# Designing a nanobody against a GAF domain-containing protein

The target, a GAF domain-containing protein from Actinomycetes: MTRPELSVARAFADLADALVDDFDLIDFLHLVAVRSQQSLGVDAVGILLADNHGGLNVVAASSEAARLLELFQLQAAEGPCLECYLSGTTVSSPDLAAEARWPRFVTHALKAGYRGVHAVPMRLHDTTIGGIDCAR

The starting nanobody, numbered sequentially along its chain: QVQLVETGGGLVQPGGSLKLSCAASGSISSINTMGWYRQAPGKQRELVATMTSDGSIYSEDSVKGRFTISRDNAKNTVYLQMNSLKPEDTAVYYCNAIVLGRGVSIYWGQGTQVTVSS

The predicted pose of the binder on its target:
Amino acid sequence: MTRPELSVARAFADLADALVDDFDLIDFLHLVAVRSQQSLGVDAVGILLADNHGGLNVVAASSEAARLLELFQLQAAEGPCLECYLSGTTVSSPDLAAEARWPRFVTHALKAGYRGVHAVPMRLHDTTIGGIDCAR
Amino acid sequence: QVQLVETGGGLVQPGGSLKLSCAASGSISSINTMGWYRQAPGKQRELVATMTSDGSIYSEDSVKGRFTISRDNAKNTVYLQMNSLKPEDTAVYYCNAIVLGRGVSIYWGQGTQVTVSS
């Protein structure tokens, strides 16, 4: 059995094929973000999804501050969830002050008070369709 | 749309060198970042090196000192000079481009095989 937050991410991947209403999915993803933030005891959770045109978009966040962090990641074209999506693997950076991969993202995240980030991929079958980003 | 074509892969002996090229065409004025990933059989894709349009470079620890990423902006081409090749470097190498917009758009090449074997 994996952690509860990973179980929720897997359920999300399963729902991507069975969308009944885009509004219902957005409400669900918001709930996932808020509950993941609470369960993990982190300061921010964001959820990114790839669209059908190859774009990666912020679709949910645990707070407005979390949403702004994720939007900055996309604006900078670098960051943990983006790298997680590109590689299809979990990306961890527990000490952002020592992180060399994403200097623009790190500068912003440290100023916003975050010290560490982790991202896990969301998959539909063998395809990574997005990622969940956690910052503390 | 951006199209990416990798060249330069092949079979090489341990200790040898290869230079990979990835040429971008199409709507190339908005490319922010280009890079190289690799995937060995039975393993997940891993980052090798990236370079932003302003020249910032990142390389994974396992290839630092052996692989050098460079970019020719006039040709919209990114290169990966691979020296001191090891059997562990055997993989399909993929070029990637990141285009900025409201979100990010991600483009991949078809890959080029690199095989390091005696």

All structures and binding outcomes here are computed predictions, and none has been measured in an experiment.

## CDR3 and CDR2 side chains

What happens when the binder's CDR3 takes the mutation L100K? The variant is predicted to bind more tightly and becomes the running best. Leucine only rests against target A77. Lysine keeps that contact and hydrogen-bonds to the backbone of target Q75, so a long chain with a polar tip seems to suit this spot. Binder V104 now touches A77 too.

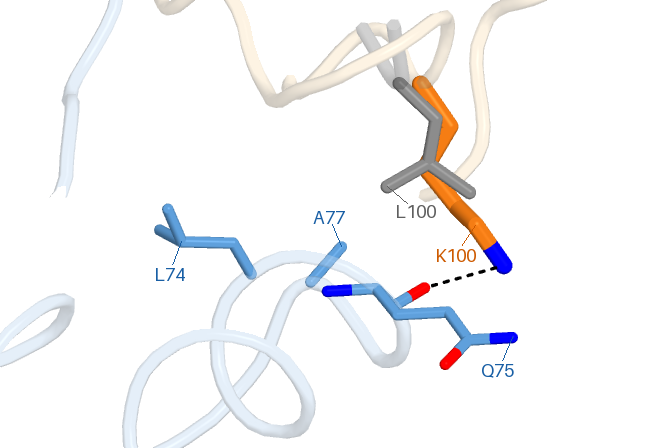
L100K beside target L74, Q75 and A77, with the old side chain gray, the new one orange and target residues blue. Throughout, dashed lines are the polar contacts of just the one model drawn; the discussion ignores those that don't recur across predictions.

How does S56R in CDR2 fare? Predicted binding is about the same, and serine stays. Serine has no lasting contact, whereas arginine forms a salt bridge with target E78 and lies against P103. It also nears the positive charge of target R104, which may cancel the gain.

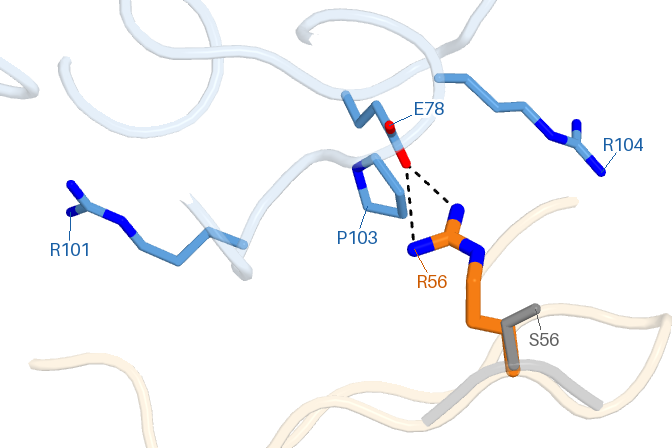
S56R with target E78, R101, P103 and R104.

## CDR3 position 106

What does I106W do? The modelled interaction gets much weaker. Isoleucine nestles among target L56, L82, Y85 and L86, with a backbone hydrogen bond to G54. Tryptophan keeps that bond and reaches target A50 and G55, but leaves L82. Elsewhere, binder N32 and I98 gain contacts while binder Y37 loses its hydrogen bond to target E83. The large ring probably shifts how the nanobody sits.

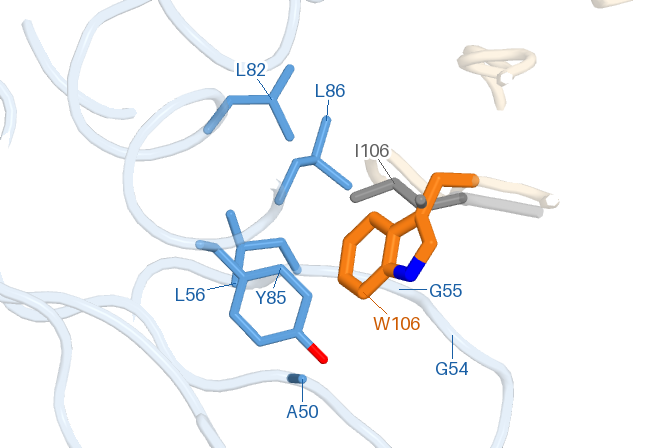
I106W among target A50, G54, G55, L56, L82, Y85 and L86.

And I106V, at the same position? It is predicted to be harmless, though no better, so isoleucine stays. Valine gives up target L56 and L82 but retains Y85, L86 and the backbone bond to G54. This hydrophobic patch apparently accepts a smaller side chain more readily than a bulkier one.

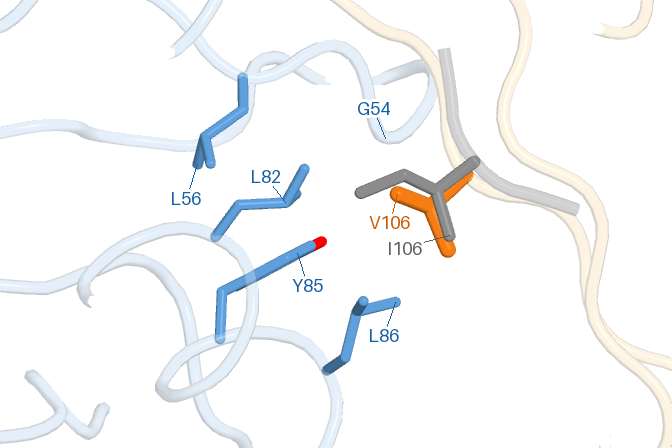
I106V with target G54, L56, L82, Y85 and L86.

## The CDR2 face

What comes of pairing D54E with Y58F in CDR2? The variant comes out behind in the prediction. Aspartate only grazes target R104, while the longer glutamate forms a salt bridge with it. Phenylalanine keeps tyrosine's contact with target R101 but loses A100, and binder R45 gains a hydrogen bond to the backbone of target L86. These contacts do not clearly explain the decline, and this variant cannot separate the mutations.

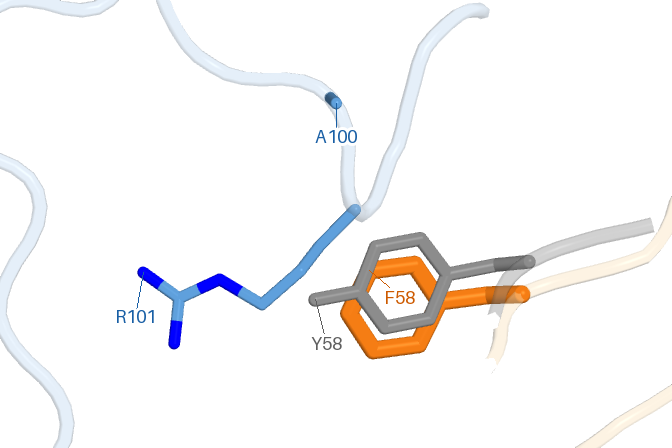
Y58F beside target A100 and R101.

Does S56N make a difference? The prediction hardly moves, and the running best stands. Asparagine merely brushes target P103, where serine has no consistent partner. With arginine also neutral, this binder position seems to matter little.

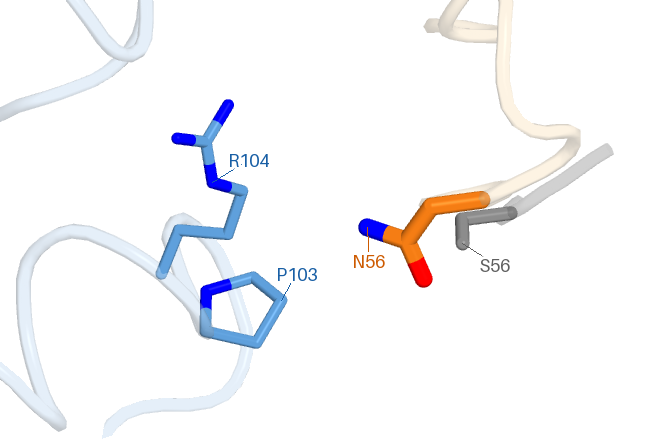
S56N near target P103 and R104.

## CDR3 position 104

How does the binder respond to V104D? It is predicted to bind far more weakly. Valine sits against target L74 and A77, and its backbone hydrogen-bonds to that of L56. The aspartate variant cannot be placed reliably on the target, so its contacts are unknown. A likely cause is the cost of burying a charge among nonpolar side chains.

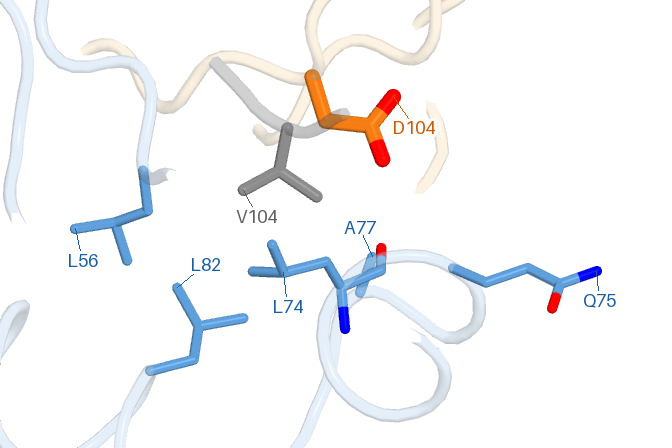
V104D, laid onto the earlier design's pose, with target L56, L74, Q75, A77 and L82.

## CDR2 position 52

What is the effect of T52R? It is predicted to boost binding and joins L100K in the running best. Threonine scarcely reaches target R104, while arginine spans the gap to form a salt bridge with E78. Arginine at binder position 56 reaches the same glutamate without benefit, which suggests that the placement of the charge matters.

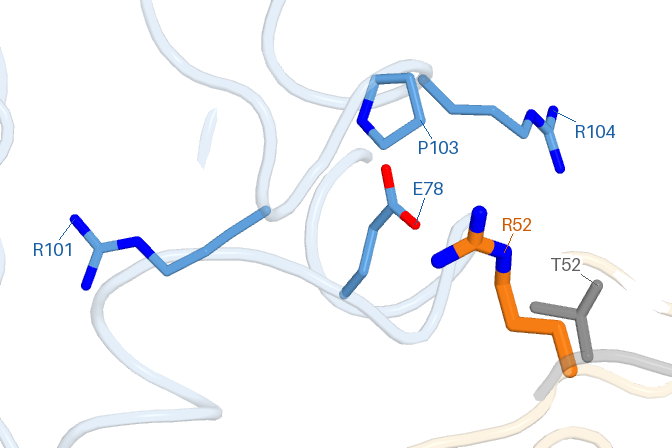
T52R with target E78, R101, P103 and R104.

## CDR3 along the target's strand

What if V104I and S105I come together? The modelled interaction is essentially unchanged, and neither is kept. Binder I104 preserves valine's backbone bond and contact with target L74, adding nonpolar contacts with L56 and L82. Binder I105 settles against target G54, whereas serine only skims G54 and G55. The extra hydrophobic surface appears to fit without adding much.

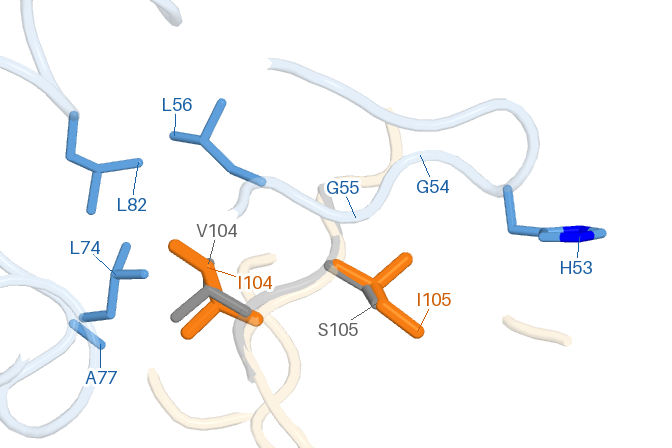
V104I and S105I with target H53, G54, G55, L56, L74, A77 and L82.

How about S105T alone? It is predicted to be harmless but brings no gain, so serine remains. Threonine's extra methyl group turns a glancing contact into a steadier one with target G54, apparently too small a change to matter.

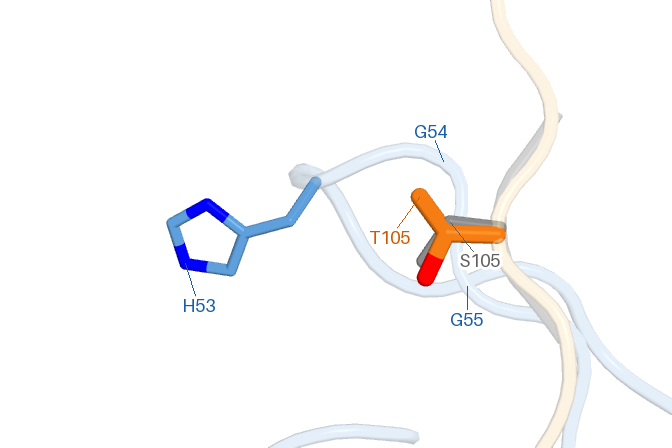
S105T beside target H53, G54 and G55.

What follows from G103T with S105Y? The pair comes out ahead in the prediction, and both mutations enter the running best. Glycine has no stable contact, but threonine lies against target G55 and L56 and hydrogen-bonds to the L56 backbone. Tyrosine covers target H53, G54 and G55, far more than serine does. Binder V104 gains target L82, while binder I106 loses its backbone bond to target G54. Glycines leave the target's backbone exposed, and covering it plausibly helps, though neither mutation can take the credit alone.

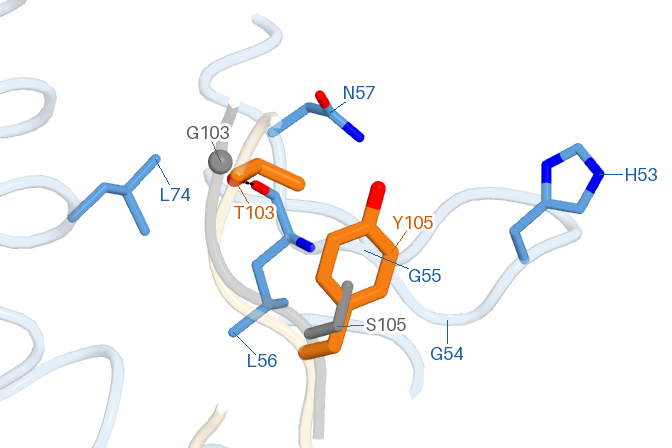
G103T and S105Y along target H53, G54, G55, L56 and N57, with L74 nearby.

## Binder positions 58 and 104

Where does Y58R lead? Predicted binding stays level, and tyrosine is retained. Arginine keeps target R101, loses A100 and forms a salt bridge with E83. Meanwhile binder Y37 loses its hold on E83, so that glutamate may simply be trading partners. Other contacts shuffle too: binder R52 bonds to the backbone of target A77, binder N32 leaves A77, and binder I106 regains its bond to target G54.

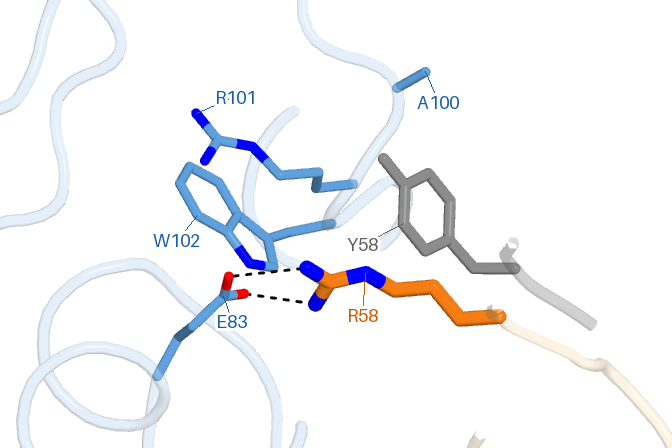
Y58R with target E83, A100, R101 and W102.

What does V104Y do in CDR3? It is predicted to diminish binding sharply. Tyrosine touches target L74, A77 and L82 as valine does, and adds L56, but the backbone hydrogen bond to L56 disappears. Binder K100, T103 and Y105 each lose contact with part of the target as well. The ring probably pries the loop away from a site that accommodates valine or isoleucine.

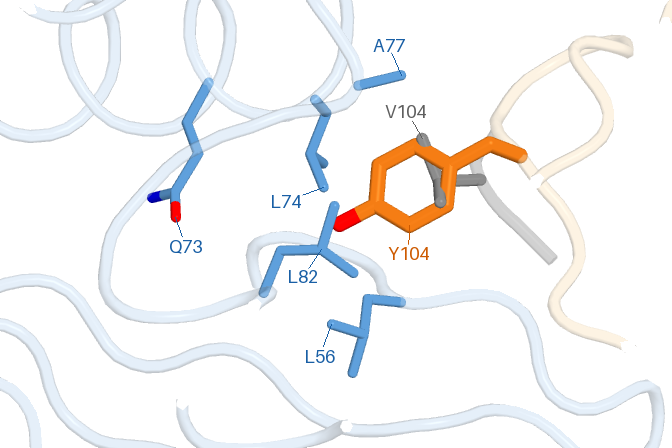
V104Y among target L56, Q73, L74, A77 and L82.

How does Y58F fare by itself? The prediction shows no real change, and tyrosine stays. Both rings lie against target A100 and R101, so the hydroxyl seems dispensable. This points toward D54E as the source of the earlier pair's decline, although the surrounding binder sequence has since changed.

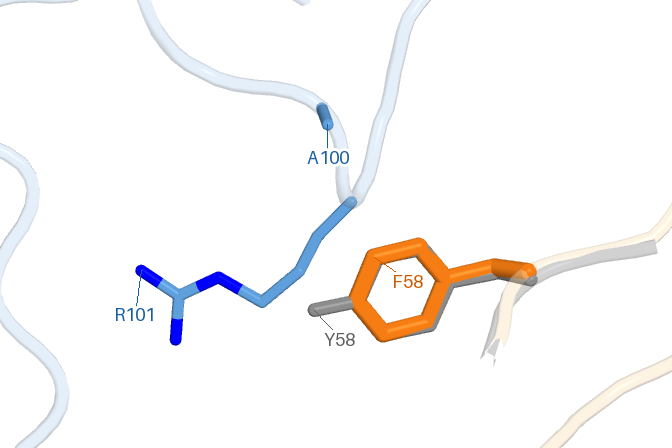
Y58F next to target A100 and R101.

## Around target R104 and D51

What happens with R52Y in CDR2 plus R102G in CDR3? The modelled interaction gets weaker. In the running best, binder R52 pairs with target E78, hydrogen-bonds to the A76 backbone and lies against R104 despite their like charges. Tyrosine instead contacts target E78, R101, W102 and P103, bonding to the W102 backbone. Glycine forfeits binder R102's salt bridge with target D51 and hydrogen bond to N57. Losing the charge pairs is a plausible cause, but either mutation could be responsible.

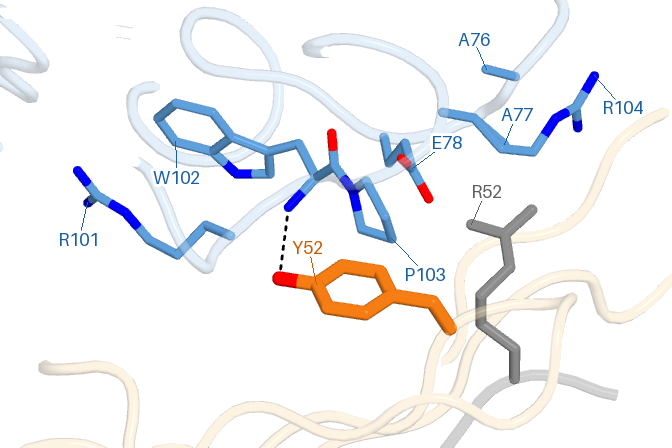
R52Y with target A76, A77, E78, R101, W102, P103 and R104.

What is the result of D54Q with T103Q? The combination is predicted to be harmful. Binder D54 has by now formed a salt bridge with target R104, whereas neutral glutamine finds no lasting partner. Binder Q103 keeps target G55 and hydrogen-bonds to D51 and N57, but gives up threonine's contact and backbone bond with L56. Binder R52 also loses its bond to target A76, and binder V104 leaves target A77. The new polar contacts apparently do not cover the losses, whose individual costs are unresolved.

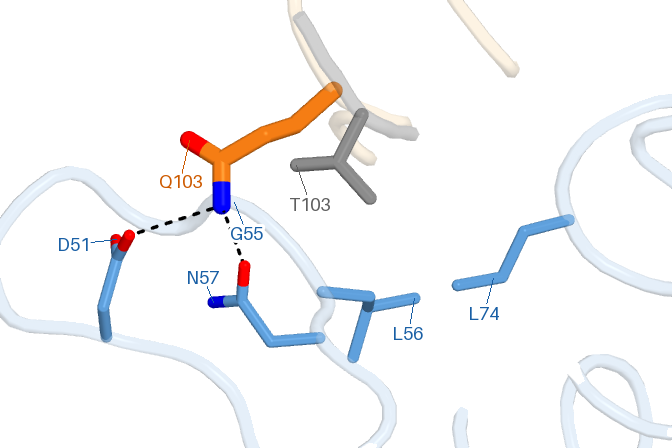
T103Q beside target D51, G55, L56, N57 and L74.

## What this target wants from a binder

The best design carries T52R, L100K, G103T and S105Y. It is predicted to bind far more tightly than the start, with a confidently modelled interface.

Its sequence: QVQLVETGGGLVQPGGSLKLSCAASGSISSINTMGWYRQAPGKQRELVATMRSDGSIYSEDSVKGRFTISRDNAKNTVYLQMNSLKPEDTAVYYCNAIVKGRTVYIYWGQGTQVTVSS

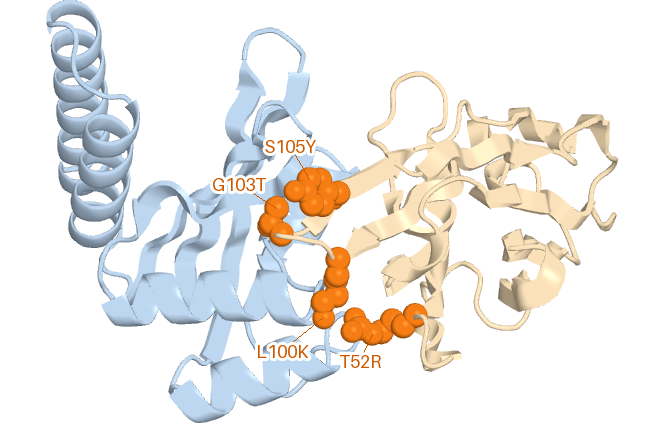
The final complex, with the target pale blue, the binder pale orange and side chains that differ from the start as orange spheres.

The predictions favor a CDR3 lying close along the target's strand at G54 to L56, anchored by compact, branched hydrophobic side chains. Binder position 104 takes valine or, tested only with S105I, isoleucine against target L74 and L82. Position 106 takes isoleucine or valine against target Y85 and L86. Binder T103 and Y105 are favored as a pair covering the strand, while framework Y37 and W108 also rest on target L86.

Around this core, the predictions favor long, positive side chains at specific sites: binder K100 reaching the backbone of target Q75, and binder R52 pairing with target E78. Binder R102 facing target D51 and binder D54 facing target R104 look worth keeping, though each was changed only alongside another mutation. Binder positions 56 and 58 tolerate the single mutations tried.

The predictions argue most strongly against a large aromatic ring at binder position 104 or 106, and against a negative charge at 104. They also show that a new salt bridge or extra contact need not improve a design.